Tuning a nanobody against ferrous iron transporter A

The target is ferrous iron transporter A from Legionella. Its binding site combines helices and strands, with nonpolar side chains lying alongside charged ones.

Target sequence: MQISELKQGDKVRLVSFGATDMQYRRRLLSLGITCGVEFSVVRMAPLGCPVQIEVRGTFLTLRKDEASQLVLEHL

Starting nanobody: EVQLVESGGGLVQPGGSLRLSCAASGFTSTIAVMGWFRQAPGQEREFVALILRFRDFTDYSDSARGRFTISRDNAKNTVYLQMNSLKPEDTGVYFCAADPFMPVDPDGYWRYWGQGTQVTVSS

This is the structural model for those sequences.
Amino acid sequence: MQISELKQGDKVRLVSFGATDMQYRRRLLSLGITCGVEFSVVRMAPLGCPVQIEVRGTFLTLRKDEASQLVLEHL
Amino acid sequence: EVQLVESGGGLVQPGGSLRLSCAASGFTSTIAVMGWFRQAPGQEREFVALILRFRDFTDYSDSARGRFTISRDNAKNTVYLQMNSLKPEDTGVYFCAADPFMPVDPDGYWRYWGQGTQVTVSS
């Protein structure tokens, strides 16, 4: 599933980075966001962007245009 | 809301040091990240450094790495930027920023901004 399909309260796992931009991917990796990591959707704007998540005690903002290629699965 | 107040700016000679402070007030319990940006006249604002409040994580721009150190005092809701080996290129207005959520790209959106403090590096 894609980030655009998420809703508030969803719990998901990152399956792969897909075609994510290399610099953005590198930033995700530096924050500990690797394949297999689990995160929860804390808040979403009404149009589905930005998506605000919690992962391993860290609160992050993901934008649809940057994160659209991430491959996710529901937990 | 959250208010950010910077201090510690001034005039310094090349090779000198300054320590900037940014005190946060208001509903600060939700702030997860604080950082510093700078803007020279006629230039776009650029990222300098950030620090997470609840995790040991910092990041720096290439121009800041090795010369600047960001640190925090959570009891005072304050972050500091220790700037060493200052160069004329470091001249500009330094802004504190804060957000409840860290933008993965630090050039992204930050919710709260201070008014800025002037740093001038000149002989």

Residues are numbered sequentially along each chain, not by an antibody scheme. All structures are predicted, and every outcome comes from comparing modelled interfaces rather than from measurement.

The nanobody starts out using two binding loops. In CDR2, R55 hydrogen-bonds to target L31 and T58, F57 rests on a helix, and D59 forms a salt bridge with target R27. In CDR3, F101, M102, V104 and P106 spread across the strands and the same helix. Each round mutates the best design so far, called the template.

1. What does D105E, in CDR3, do to predicted target engagement? Result: it probably strengthens it. The binder's aspartate sits near target E66, another negative charge. Glutamate keeps that charge but is one carbon longer, and it packs against target Y24 and E66, so the extra reach may account for the gain. D105E joins the template.

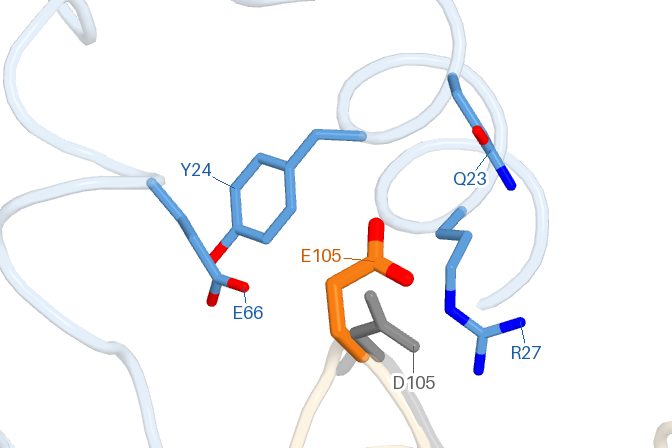
D105E is shown with target Q23, Y24, R27 and E66, the old side chain in gray, the new in orange and the target's residues in blue. Only one of the repeated predictions is pictured each time, with dashes for its possible hydrogen bonds; the text counts only contacts that most of the models share.

2. Is a variant with L52V and F57Y, both in CDR2, predicted to bind worse than the template? Result: yes, far worse. Binder L52 only grazes target T58, while F57 lies against target S30 and L31. With one shortened and the other given a hydroxyl, the nanobody cannot be placed reliably. Either mutation could be responsible, and neither is kept.

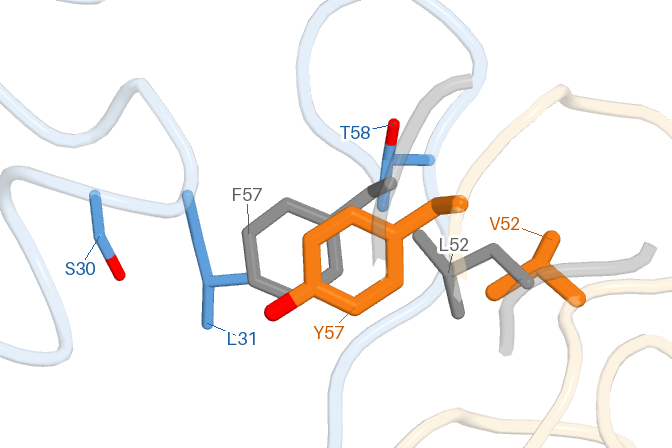
L52V and F57Y are shown with target S30, L31 and T58.

3. Does F101Y, in CDR3, undermine the template's modelled binding? Result: yes, it does. Tyrosine touches the same target strand residues as phenylalanine, namely V42, Q52, F59 and L60, so the contacts do not explain the decline. Its hydroxyl may be costly to bury in this largely nonpolar patch. F101 stays.

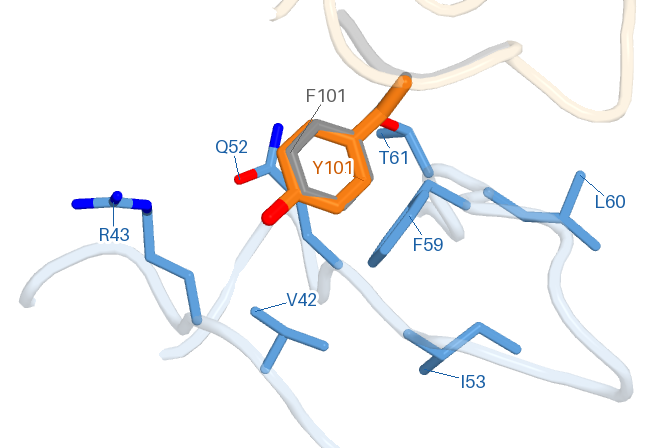
F101Y is shown with target V42, Q52, F59 and L60.

4. Which way does predicted binding move with F101M? Result: sharply downward. Phenylalanine's packing on target V42, Q52, F59 and L60 gives way to an uncertain binding arrangement. Methionine is nonpolar but flexible, which suggests that greasiness alone cannot replace a flat, rigid ring. The template stands.

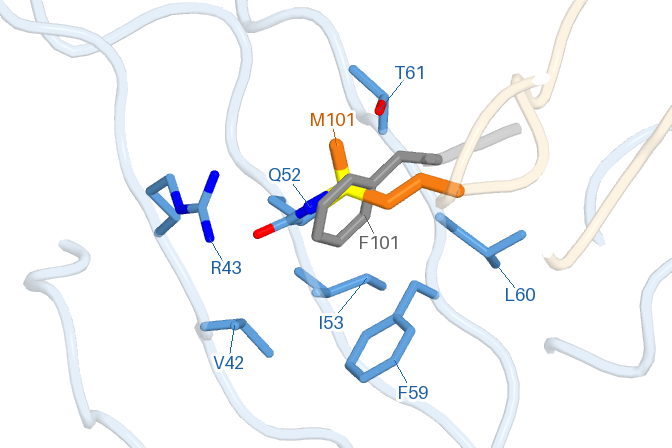
F101M is shown with target V42, Q52, F59 and L60.

5. What would you predict for target engagement with F101T? Result: probably much weaker engagement. No dependable complex emerges, and the mutation is dropped. Threonine is small, polar and branched near the backbone, so it likely cannot span the strand surface that phenylalanine covers.

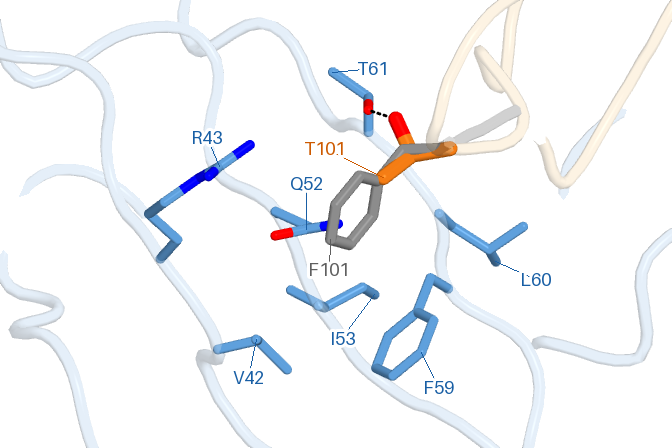
F101T is shown with target V42, Q52, F59 and L60.

6. Is the CDR3 variant M102Q expected to bind worse than the template? Result: yes, by a wide margin. Binder M102 nestles against target L31 and L60, while its backbone hydrogen-bonds to the backbone of target F59 and T61. Glutamine is similar in length, yet leaves the nanobody without a trustworthy placement. Its polar amide probably suits the two leucines poorly, and it is not kept.

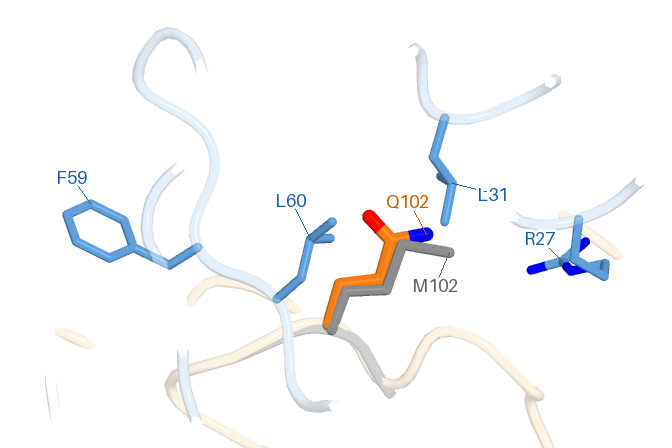
M102Q is shown with target R27, L31, F59 and L60.

7. Does F101L undercut the template's predicted hold on the target? Result: yes, severely. Leucine is bulky and nonpolar, but the model no longer settles on a complex. A branched side chain presumably cannot lie across target V42, Q52, F59 and L60 as the ring does. The template keeps F101.

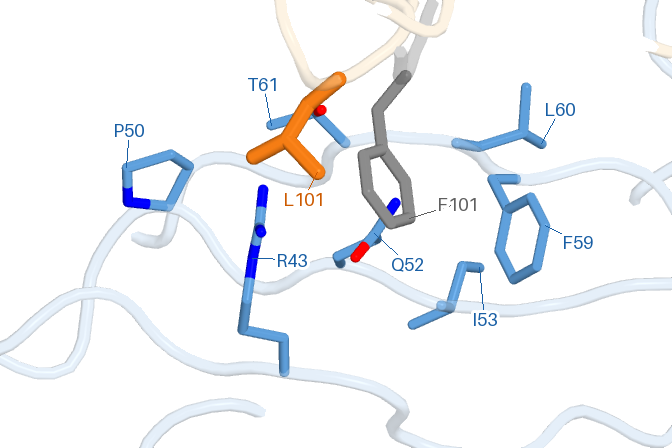
F101L is shown with target Q52, I53, F59 and L60.

8. In which direction does computed binding go with F101Q? Result: steeply downward. The docking is again too uncertain for new contacts to be read, and F101 remains. Glutamine brings polarity and no ring. Since only phenylalanine and tyrosine preserve the complex, aromatic shape appears to be what matters here.

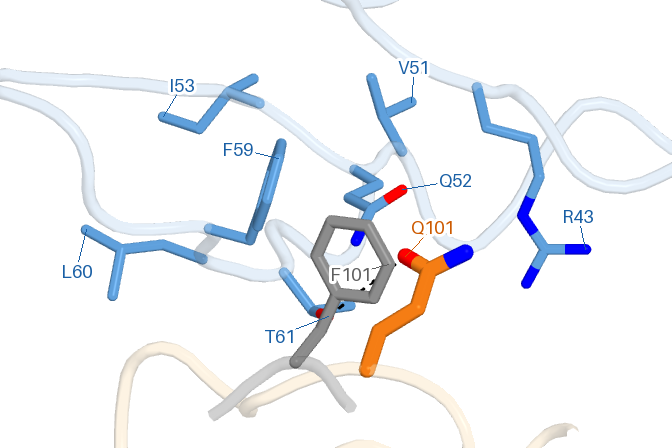
F101Q is shown with target Q52, I53, F59 and L60.

9. What is the predicted consequence of pairing M102H with P106V in CDR3? Result: probably far weaker engagement. In the template, M102 meets target L31 and L60, and P106 leans on target R27; the variant has no reliable placement. Histidine adds polarity beside the leucines, and losing proline may loosen the loop, but the effects cannot be separated. Both mutations are discarded.

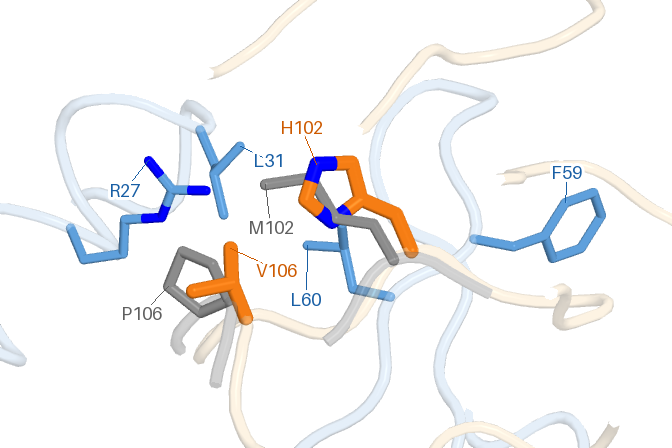
M102H and P106V are shown with target R27, L31, F59 and L60.

10. Is the variant with F57M in CDR2 and M102I in CDR3 a worse predicted binder than the template? Result: no, it is better. Binder M57 retains target L31 but gives up S30. Binder I102, nonpolar like methionine, preserves the packing on target L31 and L60 and the backbone bonds. Elsewhere, binder E105 leaves target Y24. These contacts do not explain the gain, and neither mutation can take sole credit. Both enter the template.

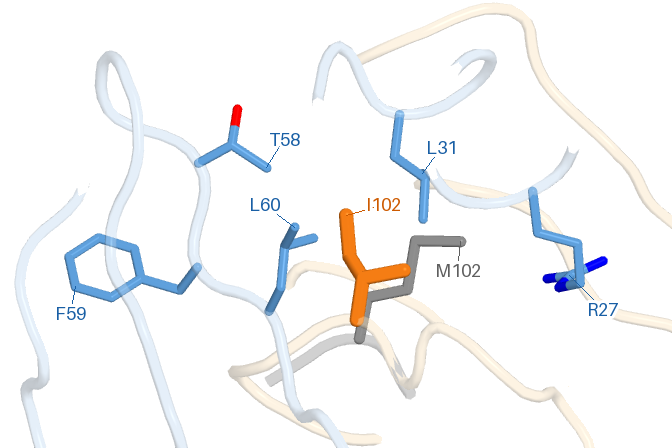
M102I is shown with target L31, T58, F59 and L60.

11. Do E105Y and G108P, both in CDR3, undermine what the template does well? Result: yes, predicted binding falls a long way. Where E105 rests on target E66, tyrosine also packs against target Q23, Y24 and R27, and hydrogen-bonds to target D21 and the Y24 backbone. However, binder F101 loses target V42, and binder V104 loses target L31 and L60. Binder G108 brushes target R63, whereas proline makes no lasting contact. The bulky ring or the stiff proline may pull the loop off its nonpolar seat. Neither is kept.

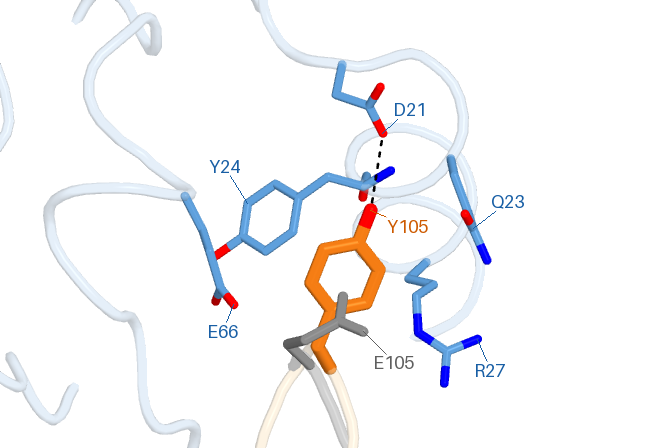
E105Y is shown with target D21, Q23, Y24, R27 and E66.

12. Where does modelled binding head with V104D and E105D in CDR3? Result: far downward. Binder V104 sits among target Y24, L28, L31, L60 and L62, with a backbone bond to target T61, and E105 lies against target E66. The variant yields no credible complex and is set aside. Burying a charge in valine's pocket is the likelier cause, since the starting design tolerates D105, though V104D is not tested alone.

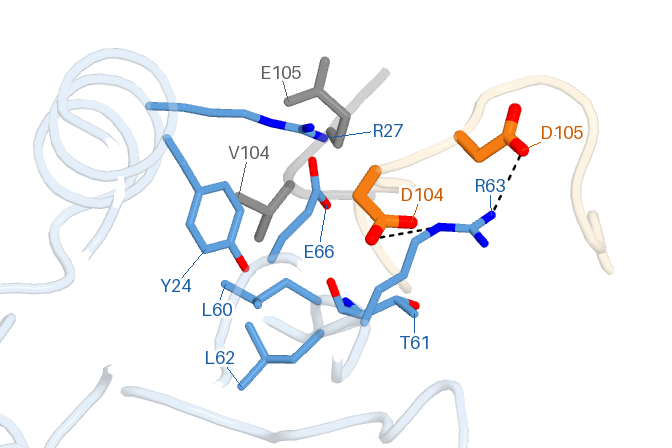
V104D and E105D are shown with target Y24, L60, L62 and E66.

13. How should E105T affect predicted target engagement? Result: it probably makes it stronger. Glutamate presses a negative charge close to target E66. Threonine keeps the packing and adds a hydrogen bond to that residue, plausibly turning repulsion into attraction. E105T is carried forward.

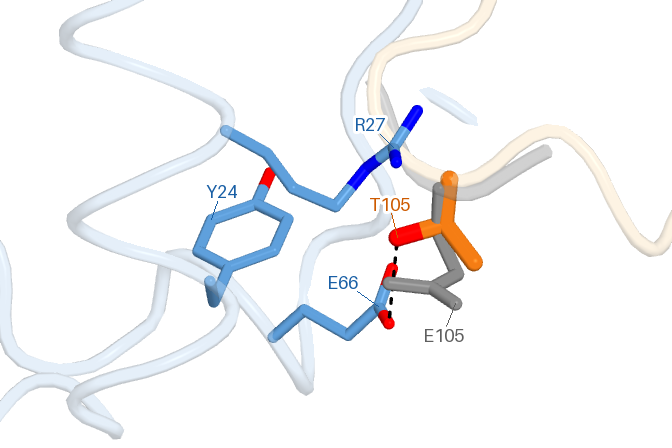
E105T is shown with target Y24, R27 and E66.

14. Is a variant with A32S in CDR1 and I102M in CDR3 predicted to bind worse than the template? Result: yes, worse. Binder A32 has no steady contact, and serine only skims target F59. Methionine keeps isoleucine's backbone bonds and packing on target L60, adding target L31 in this comparison, while binder R55 gains packing on target T58. The added contacts do not explain the decline, and the pairing hides which mutation causes it. Both are dropped.

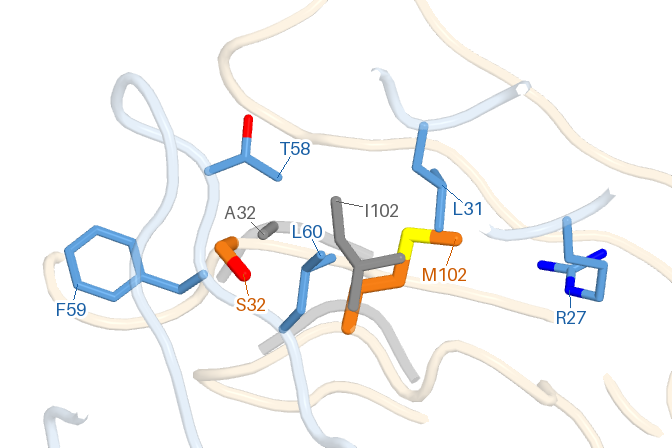
A32S and I102M are shown with target L31, T58, F59 and L60.

15. Does G108Y, in CDR3, erode the template's predicted binding? Result: no, it builds on it. Glycine has no side chain and makes no stable contact here, whereas tyrosine reaches target C49, P50, T61 and R63. Binder Y109 also gains packing on target T61, and binder R55 a hydrogen bond to the backbone of target S30. The ring seems to extend the interface over unused surface. G108Y joins the template.

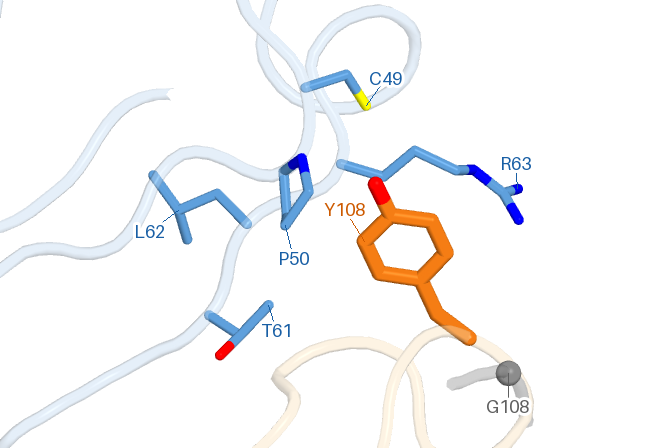
G108Y is shown with target C49, P50, T61 and R63.

16. Which way does predicted binding shift with T105S? Result: nowhere much; it stays about flat. Serine keeps the hydrogen bond to target E66 but no longer packs against it, and binder Y109 loses target T61. This suggests that threonine's neutral hydroxyl matters more than its methyl group. The template retains T105.

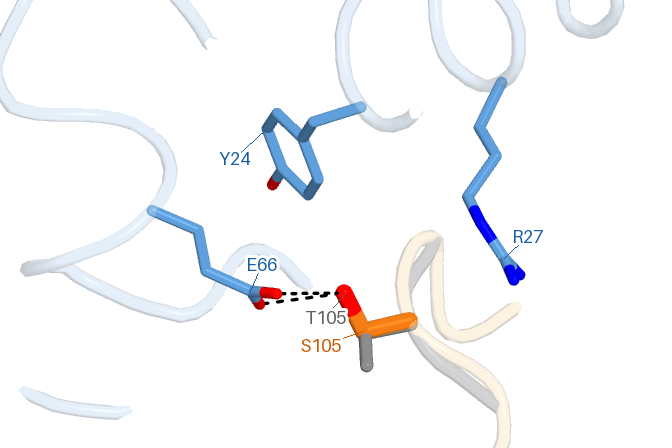
T105S is shown with target Y24, R27 and E66.

The best design overall carries F57M, M102I, D105T and G108Y relative to the start. It is predicted to bind far better, and its interface is modelled with confidence.

Final nanobody: EVQLVESGGGLVQPGGSLRLSCAASGFTSTIAVMGWFRQAPGQEREFVALILRFRDMTDYSDSARGRFTISRDNAKNTVYLQMNSLKPEDTGVYFCAADPFIPVTPDYYWRYWGQGTQVTVSS

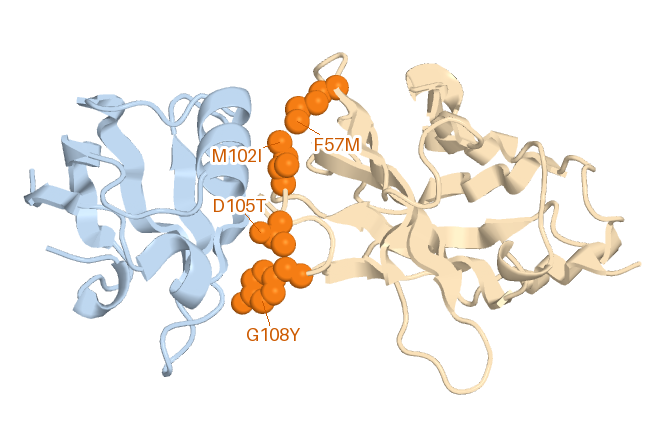
The whole final complex is shown with the target in pale blue, the binder in pale orange and the side chains that differ from the start as orange spheres.

The predictions favor a binder built around a nonpolar CDR3 core. That means phenylalanine at 101 on the target's strands, a hydrophobic residue such as isoleucine at 102 with its backbone paired to target F59 and T61, and valine at 104 in the leucine-rich pocket. Around this core they favor a small hydroxyl side chain at 105, facing target E66, and tyrosine at 108, reaching target C49 and P50. In the best model, binder M57 rests on target L31, binder R55 bonds to the backbone of target S30, and binder D59 and P106 engage target R27, though no round isolates these positions.

The predictions argue against losing the ring at binder position 101, bringing polarity or charge into the core, and placing an acid beside target E66. They also caution against gaining contacts at the rim at the expense of the central nonpolar packing.